# Substitutions in a nanobody against an HMA domain-containing protein

The target is an HMA domain-containing protein from an unclassified Spiroplasma.

Target sequence: MTLVKIHVPELICSSCSMAIEKRLKKIPNIEFQIGIVTRTVKITYDETLVTKEVIFQQIKKAGYDFDEIATEQL

Starting nanobody, numbered sequentially: QVQLQESGGGLVQPGGSLRLSCAASGSIESIDVVGWYRQAPGKQREPVAISFDDDDISYAEPVKGRFTISRDNAQNKVYLQMNSLKPEDTAVYYCWLYTYRDESSSWGQGTQVTVSS

Co-folded model of the target and the binder:
Amino acid sequence: MTLVKIHVPELICSSCSMAIEKRLKKIPNIEFQIGIVTRTVKITYDETLVTKEVIFQQIKKAGYDFDEIATEQL
Amino acid sequence: QVQLQESGGGLVQPGGSLRLSCAASGSIESIDVVGWYRQAPGKQREPVAISFDDDDISYAEPVKGRFTISRDNAQNKVYLQMNSLKPEDTAVYYCWLYTYRDESSSWGQGTQVTVSS
């Protein structure tokens, strides 16, 4: 299991959060938390099933730029 | 239970092409997420291509522009067209299927692809 944490500068409202949530829900077997106040998204995933690149592509398809803060093995 | 069977693997020269097929059978209600994975000797299995629906596809960086995943939902088949093959593409290729309804996945038995002169 891997945890990735990203900062999304444009995550400023509930509709932004809903757009990201909709994309992330398409990915099998992940868990995520969206923090609007901190403008961060935390994603926990199985690195043998999906890659960080797959997760990042879904967030980009929601229309948002982001920066990776951290990635750690759990 | 869903059963997956890959075919189309083999030996090919560098620069060549292969088309992998995956037939799904058993208790299939829908095909939601499909993918192709590969495992080279001594390495972990890695994703190659994942299709979330007909127009939402992710490719591993080393295969972008060379490999194409597609599916025929009416026939419960998934394909991987592999072009411009390189020796580093040599691996056992696995078909993978996930259904949202059951929150479960199925793996194929694998098909060997060998790219060598």

All structures and binding changes here are computed predictions, not measurements.

## D53T

Problem: State how D53T alters the predicted interaction with the target.

Solution: It is greatly enhanced, and this mutant becomes the incumbent, the design on which further substitutions are made. In CDR2, D53 forms a salt bridge with target K26, whereas T53 has no lasting contact. Binder W96 gains packing against target L49, but the contacts hardly explain so large a gain.

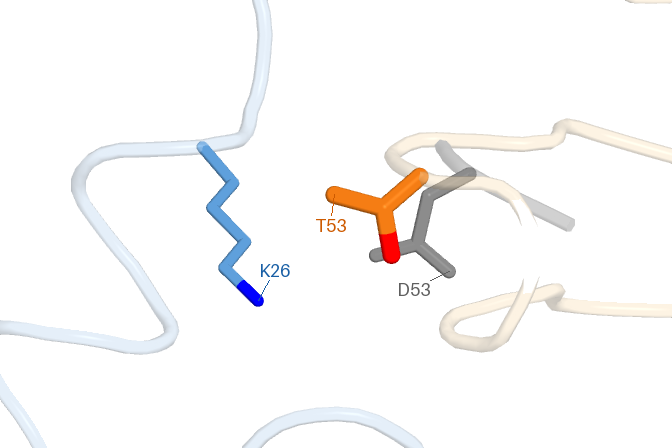
D53T beside target K26, with the old side chain gray, the new one orange and the target blue. Each close-up shows one of several predicted models, with close polar atoms joined by dashes; the description keeps to bonds found in a majority of the models.

## F52Y

Problem: True or false: relative to the incumbent, F52Y would favor binding.

Solution: False; it is predicted to disfavor binding strongly. F52 in CDR2 rests against target K26, I27 and V54, while the mutant cannot be placed reliably. The added hydroxyl may be hard to accommodate in this version of the interface.

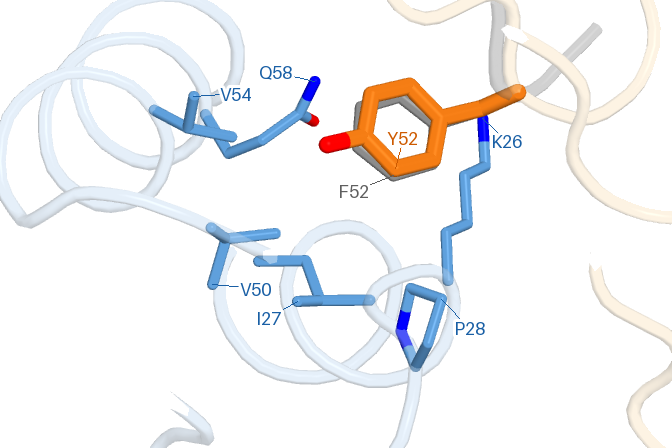
F52Y overlaid on the earlier pose, near target K26, I27 and V54.

## S58F

Problem: Would swapping the incumbent for the S58F mutant improve our hit?

Solution: No, the predicted change is lateral, and the incumbent stays. S58 in CDR2 touches target V54 and hydrogen-bonds to Q57; phenylalanine lies across E53, V54 and Q57. The broader packing may offset the loss of that bond and of binder W96's contact with target L49.

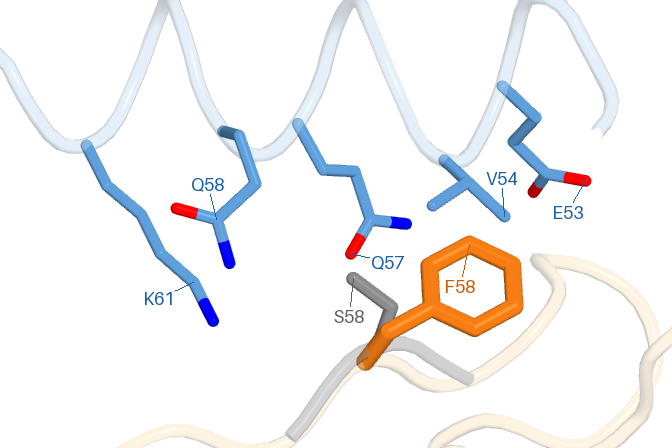
S58F with target E53, V54 and Q57.

## F52L, Y98R and Y100R

Problem: Do F52L, Y98R and Y100R make the association less stable?

Solution: Yes, the modelled association is far less stable. Binder L52 touches target Q58 instead of K26, I27 and V54. In CDR3, R98 still meets target P28, but R100 loses tyrosine's packing and hydrogen bond to K26. New contacts from binder V33 and I50 to target P28 and V50, respectively, apparently cannot compensate.

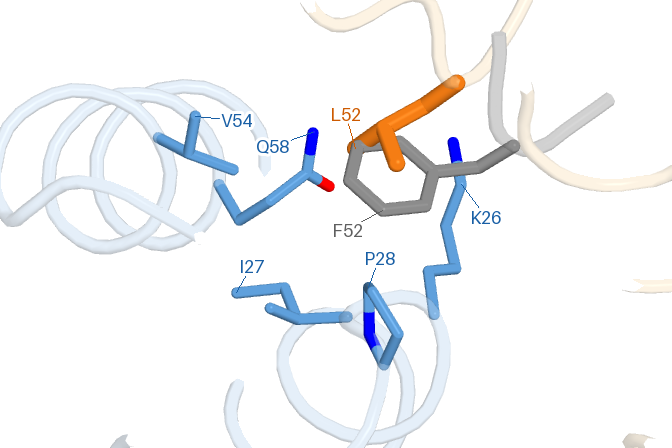
F52L with target K26, I27, V54 and Q58.

## F52Y and Y100R

Problem: What do F52Y and Y100R do to binding?

Solution: They weaken predicted binding sharply. Both replaced rings touch target K26, and arginine could bring like charge near that lysine. Without a dependable pose, this explanation remains tentative.

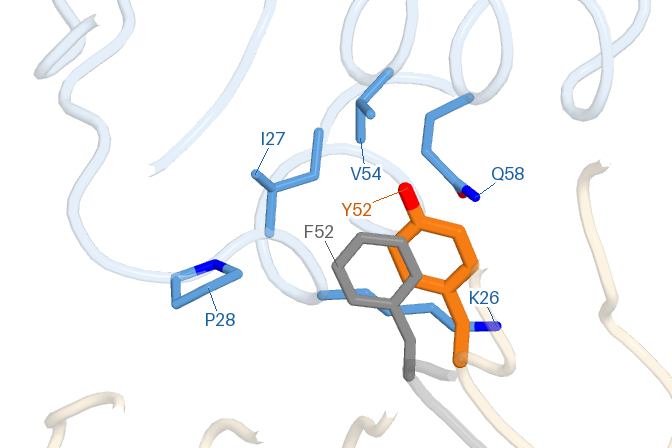
F52Y with target K26, I27 and V54.

## Y98F, Y100W and S105L

Problem: How do Y98F, Y100W and S105L affect the thermodynamic favorability of binding?

Solution: It is predicted to drop steeply. In the incumbent's CDR3, Y98 rests on target P28, Y100 hydrogen-bonds to the K26 backbone, and S105 grazes L49. The mutant's placement is uncertain, and no single substitution can be blamed.

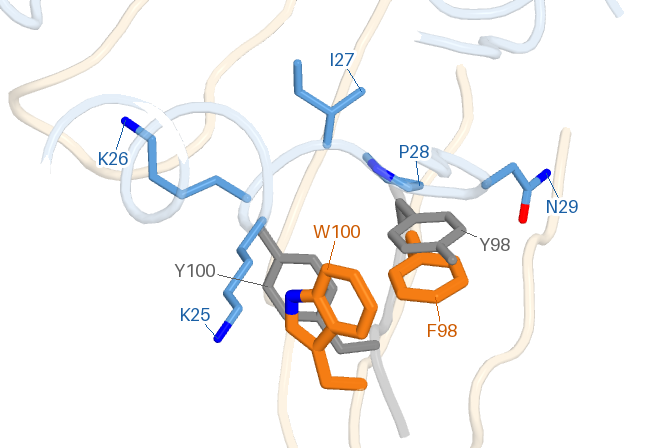
Y100W and Y98F with target K26, P28 and N29.

## S105N

Problem: State how S105N alters the interaction.

Solution: The computed interaction is diminished. Binder position 105 trades a faint contact with target L49 for a hydrogen bond to N29. Binder V33 gains target P28, while binder W96 loses target L49. A new hydrogen bond need not bring a net gain, since polar groups also give up bonds to water.

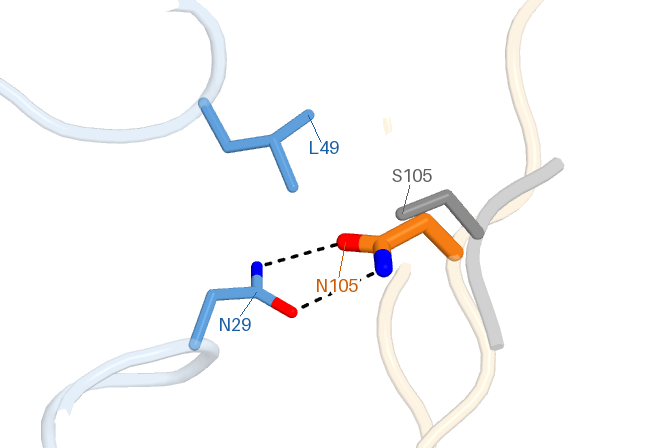
S105N with target N29 and L49.

## I31L, S58F and Y98W

Problem: True or false: relative to the incumbent, I31L, S58F and Y98W would favor binding.

Solution: True; predicted binding improves, and all three are carried forward. Binder F58 covers target E53, V54 and Q57, and the larger W98 ring reaches target N29 as well as P28. Position 31 in CDR1 has no stable contact before or after. Binder V33 gains target P28, while W96 lets go of target L49. Since S58F alone is neutral, the gain probably needs at least one companion substitution.

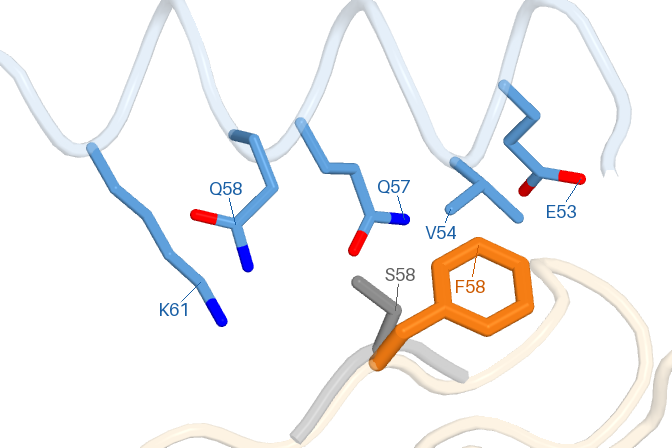
S58F beside target E53, V54 and Q57.

## F52Y, T53D and F58V

Problem: Would adopting F52Y, T53D and F58V improve our hit?

Solution: No, a major setback is predicted, with no trustworthy pose. Binder F52 touches target K26 and I27, and valine probably covers less of the helix at target E53, V54 and Q57 than F58 does. T53D also undoes an earlier gain.

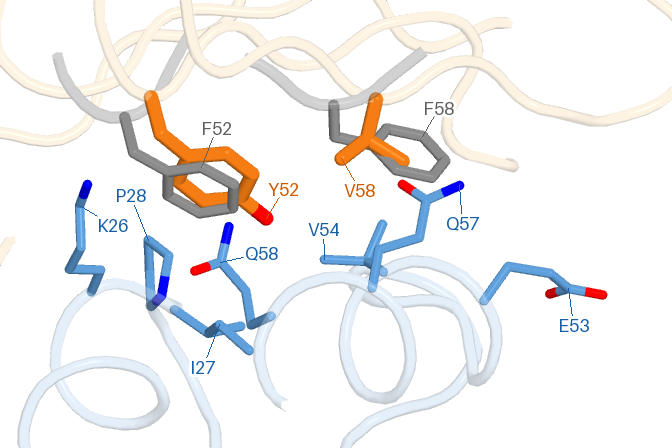
F52Y and F58V with target K26, I27, V54 and Q57.

## D56Q and F58Y

Problem: Do D56Q and F58Y make the association less stable?

Solution: Yes, it is expected to be much less stable. D56 in CDR2 forms salt bridges with target R23, K26 and K61 and hydrogen-bonds to Q58. Neutral glutamine cannot balance those charges, a plausible cause, although the pose is unresolved and the ring at binder position 58 changes too.

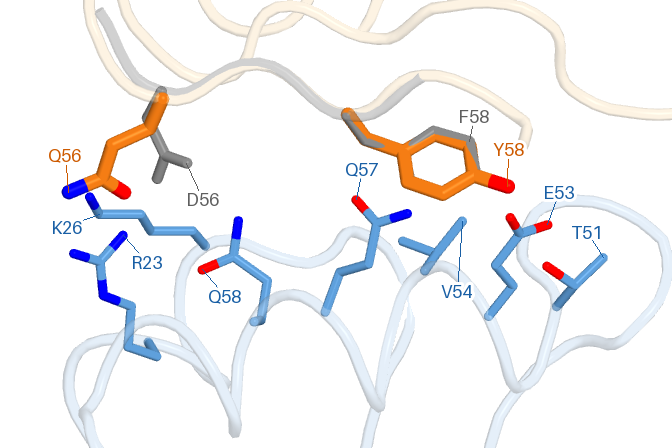
F58Y and D56Q overlaid on the earlier pose, near target R23, K26, V54 and Q58.

## I57W, F58K and W98L

Problem: What do I57W, F58K and W98L do to binding?

Solution: They greatly weaken predicted binding, leaving no reliable pose. I57 in CDR2 hydrogen-bonds to target K61 through its backbone, which needs no extra bulk. Removing the rings of binder F58 and W98 may cost packing around target V54 and P28.

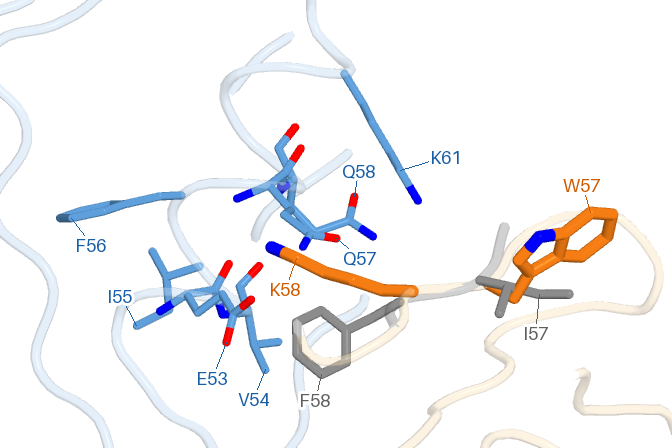
F58K and I57W overlaid on the earlier pose, near target V54, Q57 and K61.

## V33S, F52W and F58R

Problem: How do V33S, F52W and F58R affect the thermodynamic favorability of binding?

Solution: Computed favorability falls a long way. V33 in CDR1 meets target P28, binder F52 meets target K26 and I27, and binder F58 lies over target V54. Changing size or polarity at all these sites may spoil the fit, but the mutant's structure is too uncertain to show how.

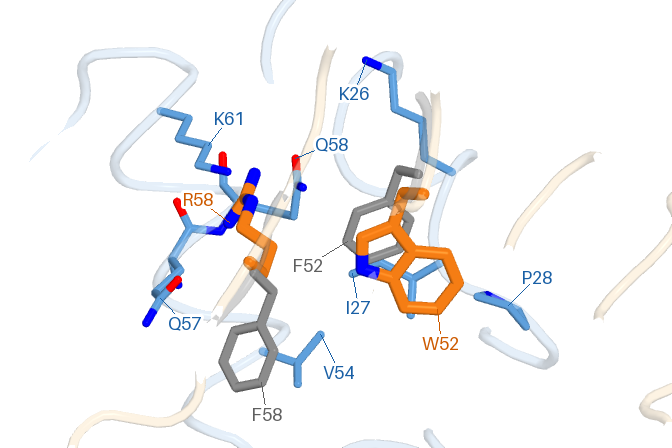
F52W and F58R overlaid on the earlier pose, near target K26, I27, V54 and Q57.

## W98I and S105Y

Problem: State how W98I and S105Y alter the interaction.

Solution: The predicted interaction is severely diminished. Isoleucine lacks the broad face that binder W98 presents to target P28 and N29, and tyrosine may crowd the spot where S105 brushes target L49. Both are inferences, as no convincing pose emerges.

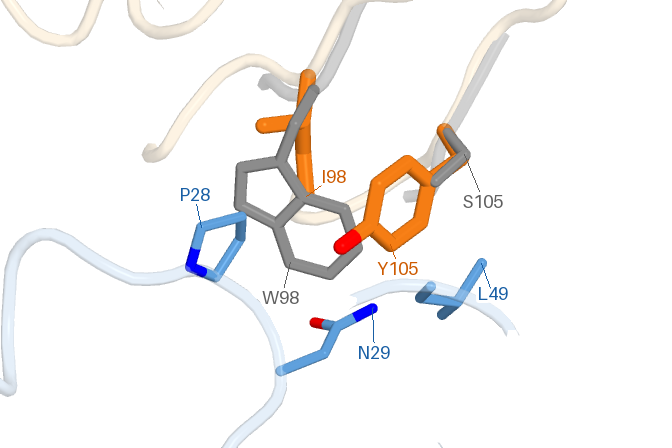
W98I and S105Y with target P28, N29 and L49.

## F52Y, Y100R and S105N

Problem: True or false: relative to the incumbent, F52Y, Y100R and S105N would favor binding.

Solution: True; modelled binding improves, making this mutant the incumbent. Binder Y52 keeps target K26 and I27 and adds Q58. Binder N105 hydrogen-bonds to target N29, which W98 stops touching, and R100 gives up the bond to the target's K26 backbone. Framework P47 gains target V54.

F52Y, its pairing with Y100R, and S105N all fare poorly in an earlier design. The reversal could arise from combining them, or from the presence of binder L31, F58 and W98.

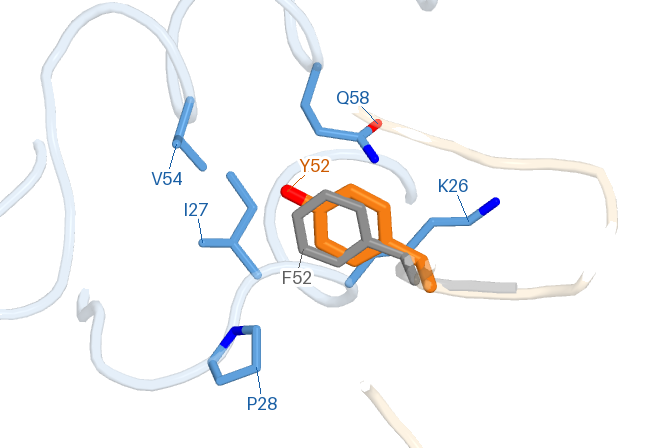
F52Y with target K26, I27 and Q58.

## T53E and I57T

Problem: Would swapping the incumbent for the mutant with T53E and I57T improve our hit?

Solution: Yes, an improvement is predicted, and both are kept. Binder position 53 still has no persistent contact, and T57 retains the backbone bond to target K61. The benefit may be indirect: binder D54 now packs against target K26 and forms a salt bridge with it, although Y52 loses target I27 and Q58.

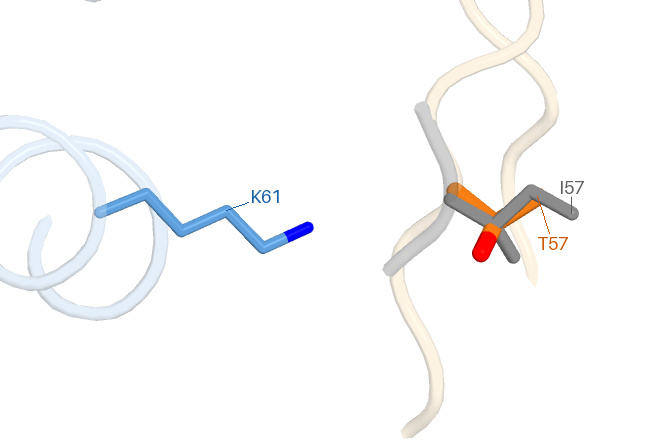
I57T with target K61.

## Y52F, F58Y and Y59P

Problem: Do Y52F, F58Y and Y59P make the association less stable?

Solution: Yes, predicted stability drops sharply. In CDR2, P59 loses Y59's backbone bond to target Q57. Binder P47 and I50 leave target V54, and D54 stops packing against target K26. There are gains too: binder F52 adds target I27, P28 and V54, Y58 bonds to target Q58, and binder K64 pairs with target E53. Proline, rigid and lacking an amide hydrogen, may outweigh these, though its effect is not isolated.

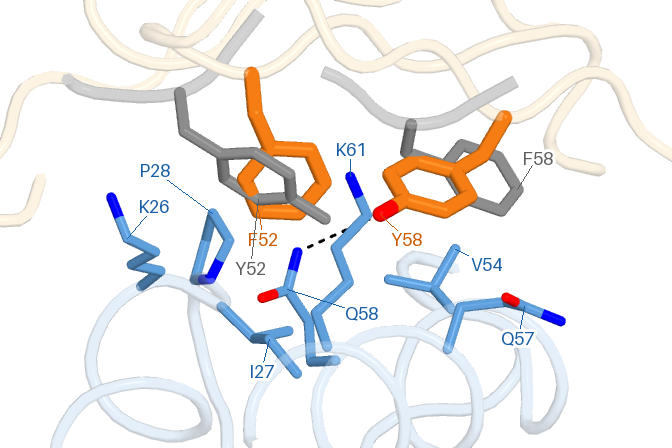
Y52F and F58Y with target K26, V54, Q57 and Q58.

## I50R, D56N and Y59E

Problem: What do I50R, D56N and Y59E do to binding?

Solution: They weaken computed binding drastically, and the pose is uncertain. In CDR2, I50 touches target V54, D56 pairs with target R23, K26 and K61, and Y59's backbone bonds to target Q57. Adding charge at a nonpolar contact while removing it from the salt bridges could explain the loss.

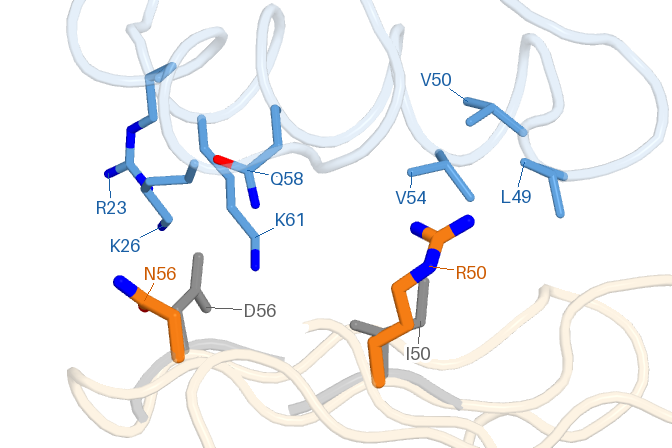
D56N and I50R overlaid on the earlier pose, near target R23, K26, V54 and K61.

## V33W

Problem: How does V33W affect the thermodynamic favorability of binding?

Solution: It goes far down in the prediction. Valine touches target P28; tryptophan also reaches V54 and Q58, but the binder shifts. Its Y52 moves from target K26 to Q57, its P47 leaves target V54, and its D54 loses packing on target K26 while pairing with K61. The bulky ring seems to displace a better arrangement.

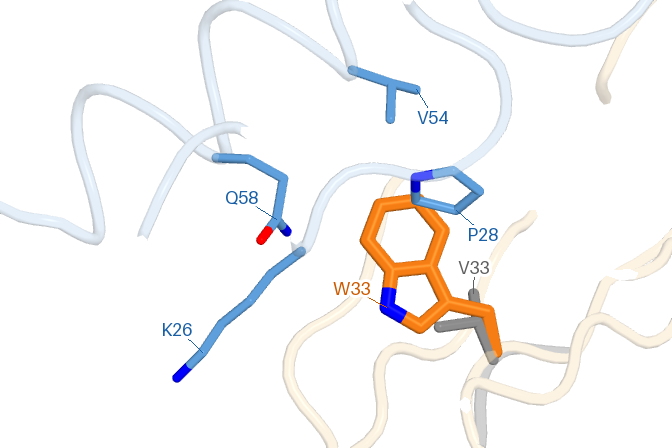
V33W with the old binder overlaid on the new pose, near target P28, V54 and Q58.

## What this target wants from a binder

The best design carries I31L, F52Y, D53E, I57T, S58F, Y98W, Y100R and S105N. It has a confidently modelled interface and is predicted to bind far better than the start.

Final sequence: QVQLQESGGGLVQPGGSLRLSCAASGSIESLDVVGWYRQAPGKQREPVAISYEDDDTFYAEPVKGRFTISRDNAQNKVYLQMNSLKPEDTAVYYCWLWTRRDESNSWGQGTQVTVSS

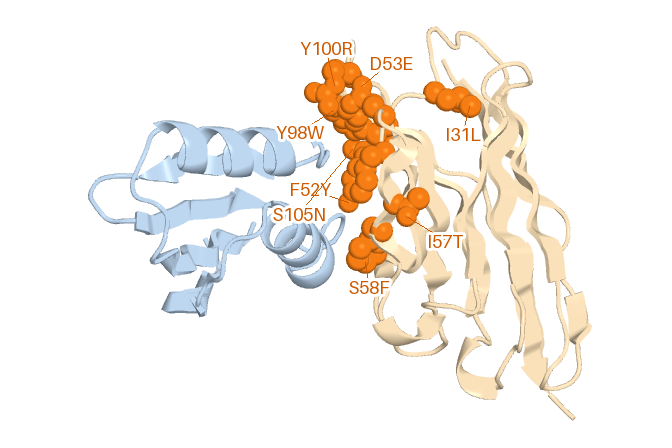
The final complex, with the target pale blue, the binder pale orange and side chains that differ from the start as orange spheres.

The predictions favor an acidic CDR2, with D56 facing target R23, K26 and K61, and D54 pairing with target K26. Along the neighboring helix, they favor nonpolar binder P47, I50 and F58 around target V54, with the backbones of binder T57 and Y59 bonding to target K61 and Q57.

Around target P28, they favor compact V33 and aromatic W96 and W98 on the binder, while framework Y37 and W107 hold target L49. Binder position 52 suits phenylalanine or tyrosine against target K26, depending on its companions; binder N105, bonding to target N29, likewise features in a gain only in combination. At binder position 53, threonine is preferred to aspartate, and glutamate does well alongside T57.

The predictions argue against tryptophan at binder position 33. Less certainly, because these substitutions come in groups, they disfavor neutralizing D56, placing positive charge at 50 or 58, removing the ring at 98, and putting proline at 59.